The target is a hemerythrin-like domain-containing protein from Burkholderiales. Its site is a mostly helical surface where hydrophobic side chains lie beside charged and polar ones, and the binder is a 91-residue minibinder. Nothing here has been made or measured: all structures and binding effects are computed.

Target sequence: MNKISDYLGADHARCDDLFEHLELFVNQAKWEDAETAFEKFERAMERHFGMEETVLFVAFEQATGSSAGPTSIMRMEHQHLRDIIGCLSEAVRQHDADDFFGNADTLRIMMHQHNQKEESILYLMTDRVLSDRHDEIISVMRQLGTVGVVDYLG

Starting binder: NNMSEELREELVDAAMEILEKIYKKMKKLRKSGKNGKKQLIAYLNMQSLLAMIKFIGGEEEREEIEEILETDDLDEKLDKVEAFLEKYKAR

Predicted starting complex, target first:
Amino acid sequence: MNKISDYLGADHARCDDLFEHLELFVNQAKWEDAETAFEKFERAMERHFGMEETVLFVAFEQATGSSAGPTSIMRMEHQHLRDIIGCLSEAVRQHDADDFFGNADTLRIMMHQHNQKEESILYLMTDRVLSDRHDEIISVMRQLGTVGVVDYLG
Amino acid sequence: NNMSEELREELVDAAMEILEKIYKKMKKLRKSGKNGKKQLIAYLNMQSLLAMIKFIGGEEEREEIEEILETDDLDEKLDKVEAFLEKYKAR
Repeated sequence: MNKISDYLGADHARCDDLFEHLELFVNQAKWEDAETAFEKFERAMERHFGMEETVLFVAFEQATGSSAGPTSIMRMEHQHLRDIIGCLSEAVRQHDADDFFGNADTLRIMMHQHNQKEESILYLMTDRVLSDRHDEIISVMRQLGTVGVVDYLG
Repeated sequence: NNMSEELREELVDAAMEILEKIYKKMKKLRKSGKNGKKQLIAYLNMQSLLAMIKFIGGEEEREEIEEILETDDLDEKLDKVEAFLEKYKAR
């Protein structure tokens, strides 16, 4: 896993798996398990967004000299995704399966489209533009993930 | 500019392939007349992708895409997207 695209693409799959587990618990009306699964999903998504917003997108914007390009579009889509995830949070808290699945269908579609644009377009741009910094950038992104682990253990 | 012309063309090709799929989905949803939420999501995805292509493309492509983005009528916008796709395939 030597490319930024490989690392973040794998993280998309990890987030997708967590979302599927959350959906299964809500479908079974196992609300305590759903609450725990939602917390894991939300944390994974925020870690993913953080790696992009604070590390990858910043590095790309600095290298290209502009923050008005494709990363600005992806930052805006992250806010849309956060809004829908907030709707899921409320549905889980309310034990409202109908509201949950209505919003989950929207999130699934939006995530798929967002991830497709990143994997097919943006990550290829960042892989090339940042070709001499892959190990550095991946290392910093991994460290963002360990902050939560350190807090948990400490 | 750190991108080679060959990489830029590869990225535009990938984006145009996605745009064509979105265009076809929009036409299908328009015919059905019943999927308002799905139409909105597809519309927003199309707008987002057009904005990405504008960043990658040359000056002529950027100007054409700006015109498409500013078109309010959805049927007219889709006609312009179709024309844009056909022009790209012809080159």

The binder's first helix lies along target Gln116 to Arg128, while its second reaches target Gly69 to Glu77 and Thr106 to Met125. Each variant is built on and compared with the incumbent, the best design so far.

The first variant, p.Ile41Arg/p.Ser48Trp, replaces an isoleucine resting on target Thr106 and a serine hydrogen-bonded to target Glu77. Predicted binding is much lower, and the starting design stays. No reliable bound arrangement emerges. Both new side chains are larger and may crowd the interface, but their effects cannot be separated.

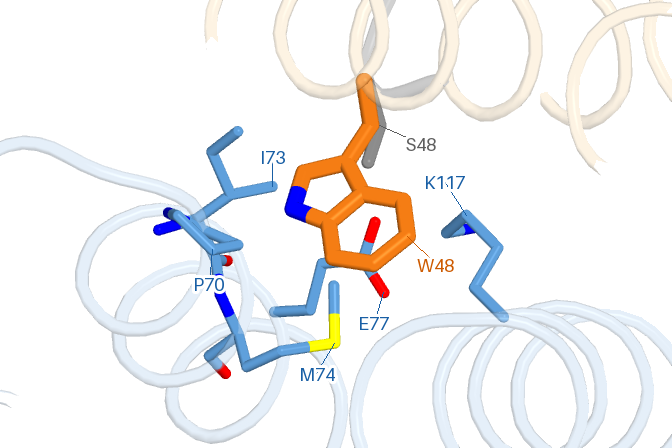
The p.Ser48Trp substitution, overlaid on the earlier pose near target Ile73, Glu77 and Lys117, with the old side chain gray, the new one orange and target residues blue. The close-ups each come from a single predicted structure, whose polar contacts are dashed; a bond that most other predictions lack is treated as absent in the text.

In p.Asn45Lys/p.Ser48His, the same serine changes along with Asn45, which touches target Gln113 and hydrogen-bonds to target Lys117. The binder is predicted to bind far more loosely, and the pair is dropped. Again the complex cannot be modelled with confidence. The new lysine may repel target Lys117, or histidine may be too large for the serine's place.

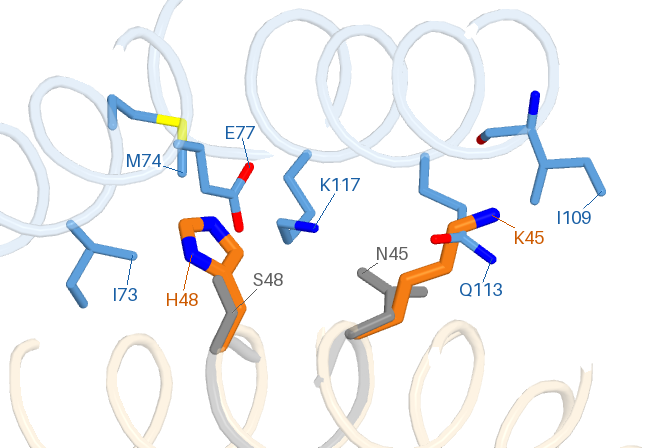
The p.Asn45Lys/p.Ser48His variant, overlaid on the earlier pose near target Glu77, Gln113 and Lys117.

On its own, p.Asn45Gln lengthens the amide that meets target Gln113 and Lys117. The modelled association deteriorates sharply, so Asn45 stays. Glutamine keeps both contacts, and others appear, including a salt bridge from binder Lys38 to target Asp105. The contacts do not explain the loss.

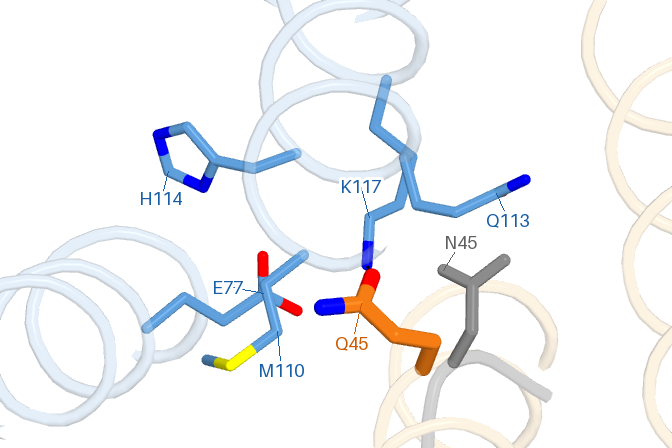
The p.Asn45Gln substitution beside target Met110, Gln113 and Lys117.

In the first helix, p.Leu7Phe replaces a leucine lying against target Arg128. Tighter binding is computed, and this variant becomes the incumbent. Phenylalanine keeps Arg128 and adds target Leu124 and Met125, although binder Leu11 loses target Ile121. The ring probably covers this hydrophobic patch more fully than leucine can.

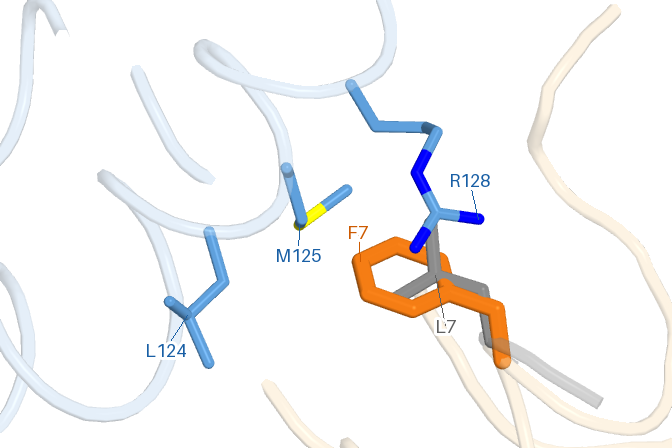
The p.Leu7Phe substitution beside target Leu124, Met125 and Arg128.

The variant p.Asn2Ser/p.Phe55Leu alters a loop residue whose backbone hydrogen-bonds to target Arg128, and a ring touching target Gly69, Pro70 and Met125. Predicted binding is about steady, and neither substitution is kept. Ser2 finds no lasting partner, Leu55 sits on target Gly69 and Ile73, and binder Leu11 regains target Ile121. The gains may offset the losses.

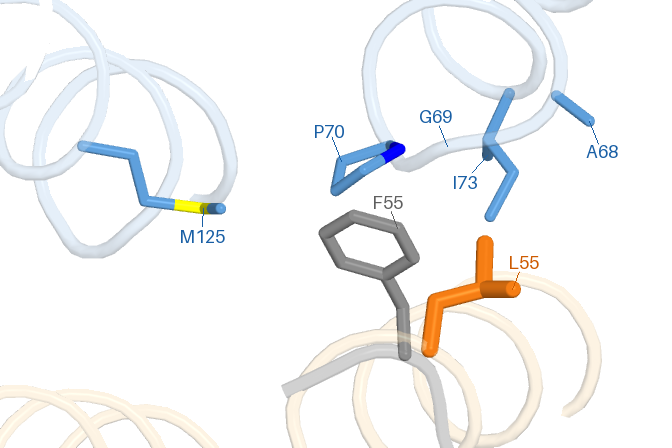
The p.Phe55Leu substitution beside target Gly69, Pro70, Ile73 and Met125.

With p.Leu49Trp, a large ring replaces a second-helix leucine resting on target Lys117. The binder is expected to bind much as before, leaving the incumbent unchanged. Tryptophan hydrogen-bonds to target Gln113 and touches target Gln116, Lys117 and Ile121. However, binder Asn45 loses its bond to Lys117, among other shifts, so the ring seems to trade contacts.

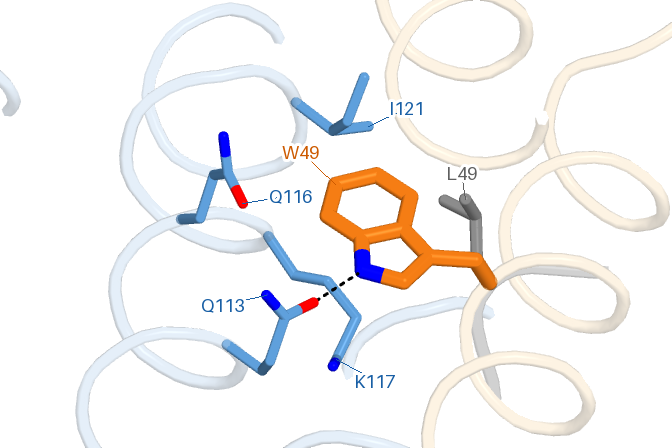
The p.Leu49Trp substitution beside target Gln113, Gln116, Lys117 and Ile121.

The substitution p.Leu11Tyr changes a first-helix leucine that contacts target Leu124 and Met125. The modelled association seems to hold, and Leu11 stays. Tyrosine also reaches target Arg128, which gains a salt bridge with binder Glu10, but binder Phe7 loses target Leu124. The neighbouring rings may be competing for the same surface.

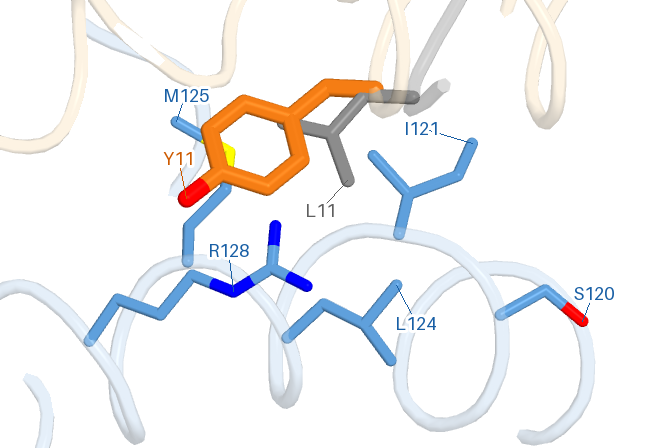
The p.Leu11Tyr substitution beside target Leu124, Met125 and Arg128.

In p.Asn2Trp/p.Ala14Gln, the loop asparagine bonded through its backbone to target Arg128 changes, as does a first-helix alanine that grazes target Ser120. The computation gives tighter binding, and both substitutions enter the incumbent. Trp2 lies against target Phe60, Thr64, Met125 and Val129, while Gln14 only brushes target Ser120 and Leu124. The Arg128 bond goes, as does binder Phe55's contact with Met125. Burying the indole on a largely nonpolar patch is a plausible reason, though neither substitution is isolated.

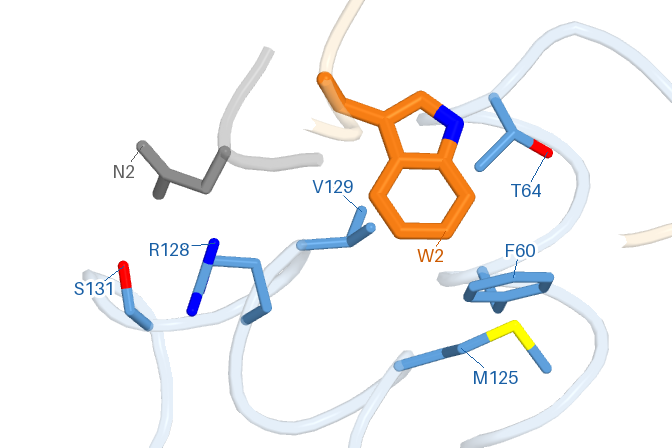
The p.Asn2Trp substitution beside target Phe60, Thr64, Met125 and Val129.

The pair p.Leu49Gln/p.Ala51Met replaces the second-helix residues resting on target Lys117 and Ile73, respectively. Predicted binding is lower, and the pair is set aside. Met51 still meets Ile73, but Gln49 makes only glancing contact with target Lys117 and Ile121, and binder Met52 loses Lys117. A polar amide may cover the lysine's hydrocarbon stem poorly, although methionine could also contribute.

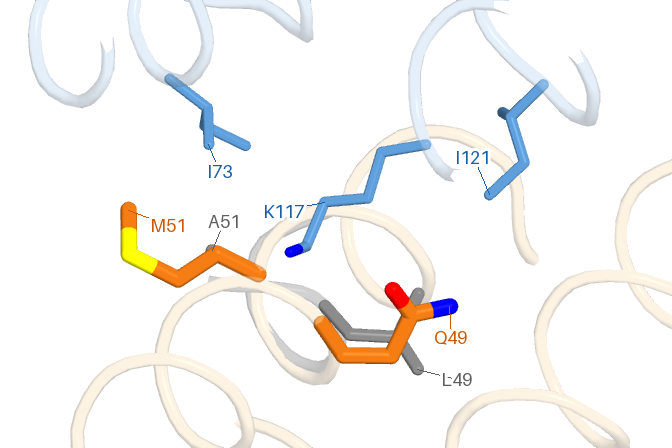
The p.Leu49Gln/p.Ala51Met variant beside target Ile73, Lys117 and Ile121.

The variant p.Leu49Ile/p.Phe55Trp changes the leucine on target Lys117 and the ring that now touches target Gly69 and Pro70. The binder is predicted to bind more tightly, and both substitutions are carried forward. Ile49 keeps Lys117, while Trp55 keeps the old ring's partners and adds target Phe60 and Met125. Binder Trp2 also gains packing and a backbone hydrogen bond with target Arg128. The larger ring may bridge the target's loop and nearby helices, but the gain belongs to the pair.

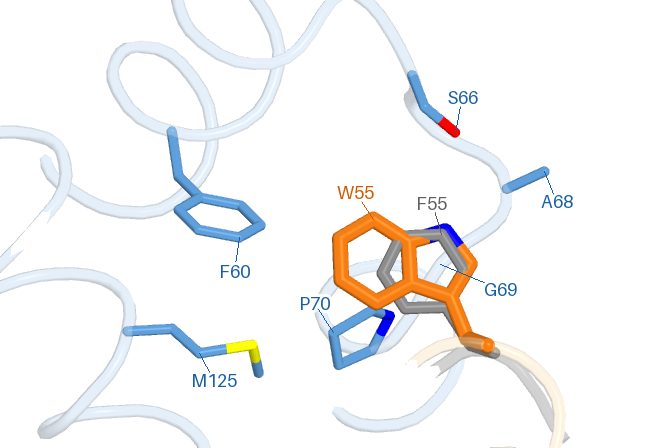
The p.Phe55Trp substitution beside target Phe60, Gly69, Pro70 and Met125.

In p.Glu10Tyr/p.Asn45Tyr, tyrosines replace a glutamate that skims target Leu124 and the asparagine on target Gln113 and Lys117. The modelled association deteriorates, so the incumbent stands. Tyr10 settles on Leu124. Tyr45 touches target Glu77, Met110 and Gln113 and hydrogen-bonds to the Met110 backbone, but lacks the Lys117 bond. That bond cannot be the whole story at this position, since glutamine keeps it and still fares badly. Asparagine's particular fit may matter, and Tyr10's share is unknown.

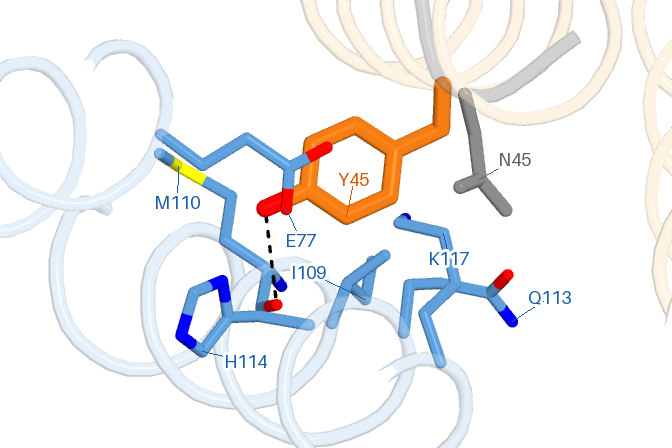
The p.Asn45Tyr substitution beside target Glu77, Met110, Gln113 and Lys117.

The substitution p.Asp72Gln removes a charge from a binder loop residue with no persistent target contact. Computed binding is essentially unaltered, and Asp72 stays. Glutamine finds no partner either, as suits a position away from the interface.

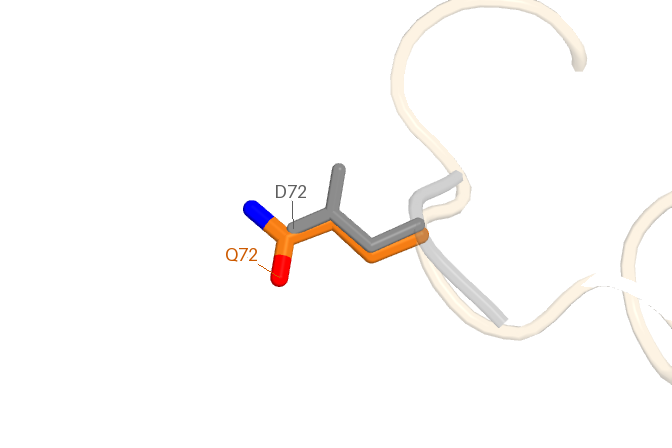
The p.Asp72Gln substitution, with no target residue near enough to be drawn.

With p.Ala51Gly, the binder gives up the methyl group touching target Ile73. Predicted binding is roughly steady, and alanine remains. Glycine hardly reaches Ile73, suggesting that this small contact contributes little.

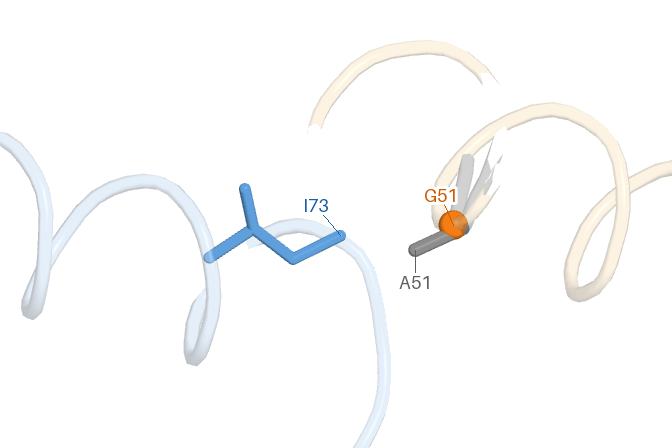
The p.Ala51Gly substitution beside target Ile73.

At the same position, p.Ala51Phe puts a ring in place of the methyl on target Ile73. The binder is expected to bind about as before, so the incumbent is unchanged. Phenylalanine touches target Gly69 as well as Ile73, while binder Ser48 loses its bond to target Glu77. Position 51 appears to tolerate very different sizes, which also makes Gln49 the likelier cause of the earlier loss with Met51.

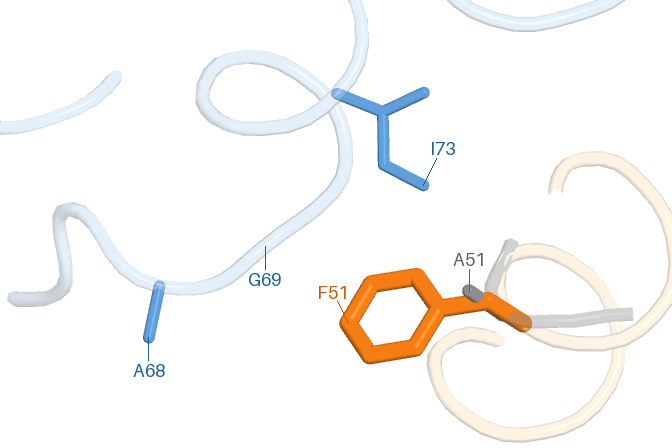
The p.Ala51Phe substitution beside target Ala68, Gly69 and Ile73.

The substitution p.Ile56Val shortens a second-helix residue that now only grazes target Ile121. The modelled association seems to hold, and Ile56 is retained. Valine contacts target Met125, and binder Gln14 settles against target Ser120. Either branched hydrophobic side chain appears adequate here.

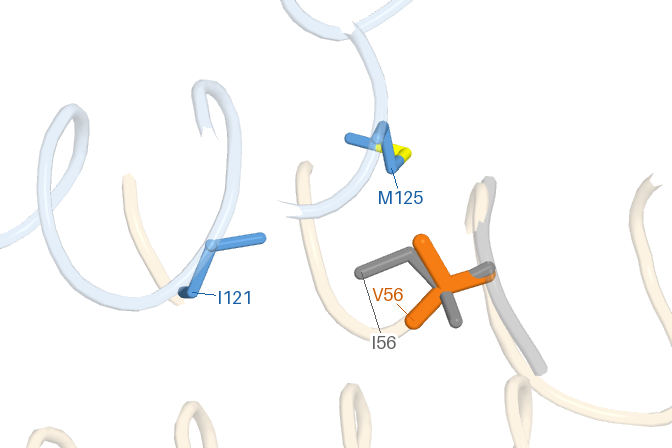
The p.Ile56Val substitution beside target Ile121 and Met125.

The pair p.Lys38His/p.Ile41Val replaces a second-helix lysine in faint contact with target Asp105 and the isoleucine on target Thr106. Binding is computed to be about the same, and neither is adopted. His38 hydrogen-bonds to Asp105 and touches target Ile109, while Val41 shifts to target Met110. This end of the interface seems to accept modest changes without rewarding them.

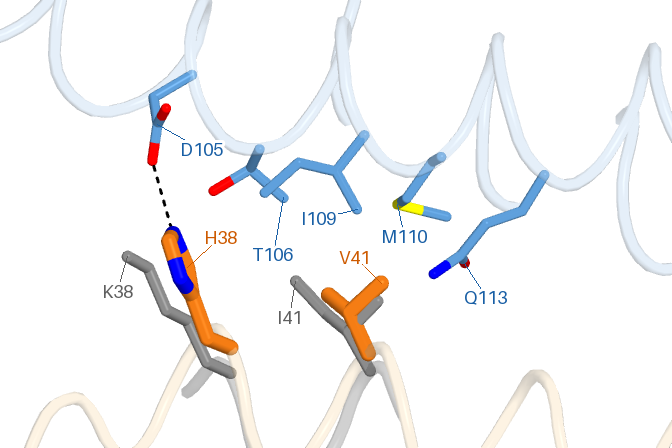
The p.Lys38His/p.Ile41Val variant beside target Asp105, Thr106, Ile109 and Met110.

In p.Gln14Asn, the binder amide that brushes target Ser120 and Ile121 is shortened. Predicted binding is close to steady, and Gln14 stays. Asparagine hydrogen-bonds to the Ser120 backbone, but such a bond may merely replace one with water.

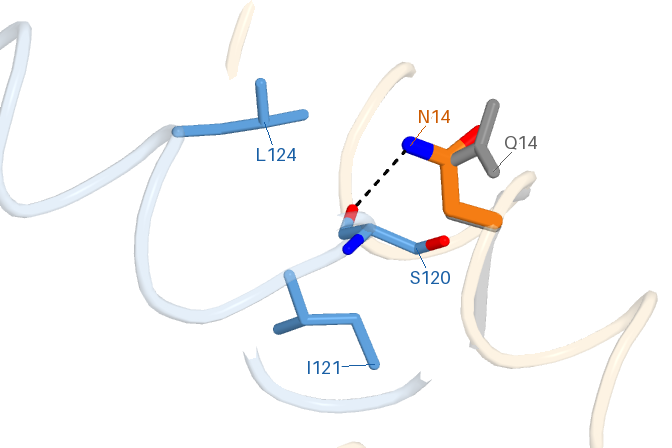
The p.Gln14Asn substitution beside target Ser120, Ile121 and Leu124.

The best design overall is p.Asn2Trp/p.Leu7Phe/p.Ala14Gln/p.Leu49Ile/p.Phe55Trp. It is predicted to bind far better than the starting design, with a confidently modelled interface.

Final binder: NWMSEEFREELVDQAMEILEKIYKKMKKLRKSGKNGKKQLIAYLNMQSILAMIKWIGGEEEREEIEEILETDDLDEKLDKVEAFLEKYKAR

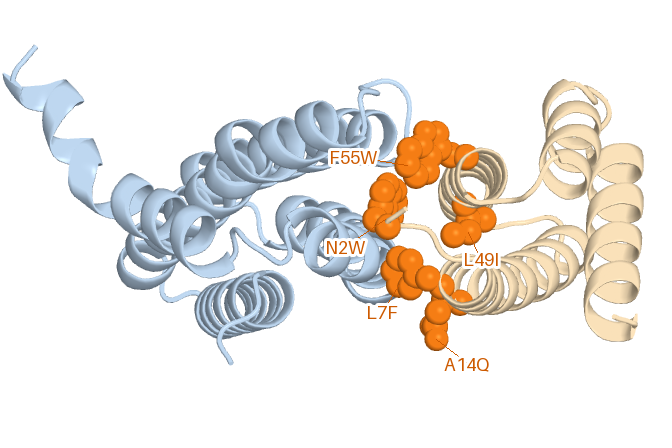
The final complex, with the target pale blue, the binder pale orange and the side chains that differ from the start as orange spheres.

The predictions favor aromatic side chains around target Met125. Binder Phe7 covers target Leu124, Met125 and Arg128, and is the only substitution shown to help alone. Binder Trp2 and Trp55, each introduced with another substitution, extend that coverage to target Phe60, with Trp2 also reaching target Val129 and Trp55 target Gly69 and Pro70. Binder Leu11, Ile18, Ile49 and Met52 supply aliphatic packing along target Lys117 to Met125. Larger rings at binder positions 11 and 49 bring no predicted gain, and polarity at 49 is probably best avoided.

Around target Glu77, Gln113 and Lys117, the predictions favor the small hydrogen-bonding side chains of binder Asn45 and Ser48. Every variant that enlarges either fares worse, although Ser48 is never changed alone. Beyond them, binder Lys37 hydrogen-bonds to target Thr106, and a branched hydrophobic residue suits binder position 41. Binder positions 14, 38, 51, 56 and 72 appear tolerant of the changes tried. Extra contacts are no guarantee of tighter predicted binding, especially when they come with disturbing the compact polar centre.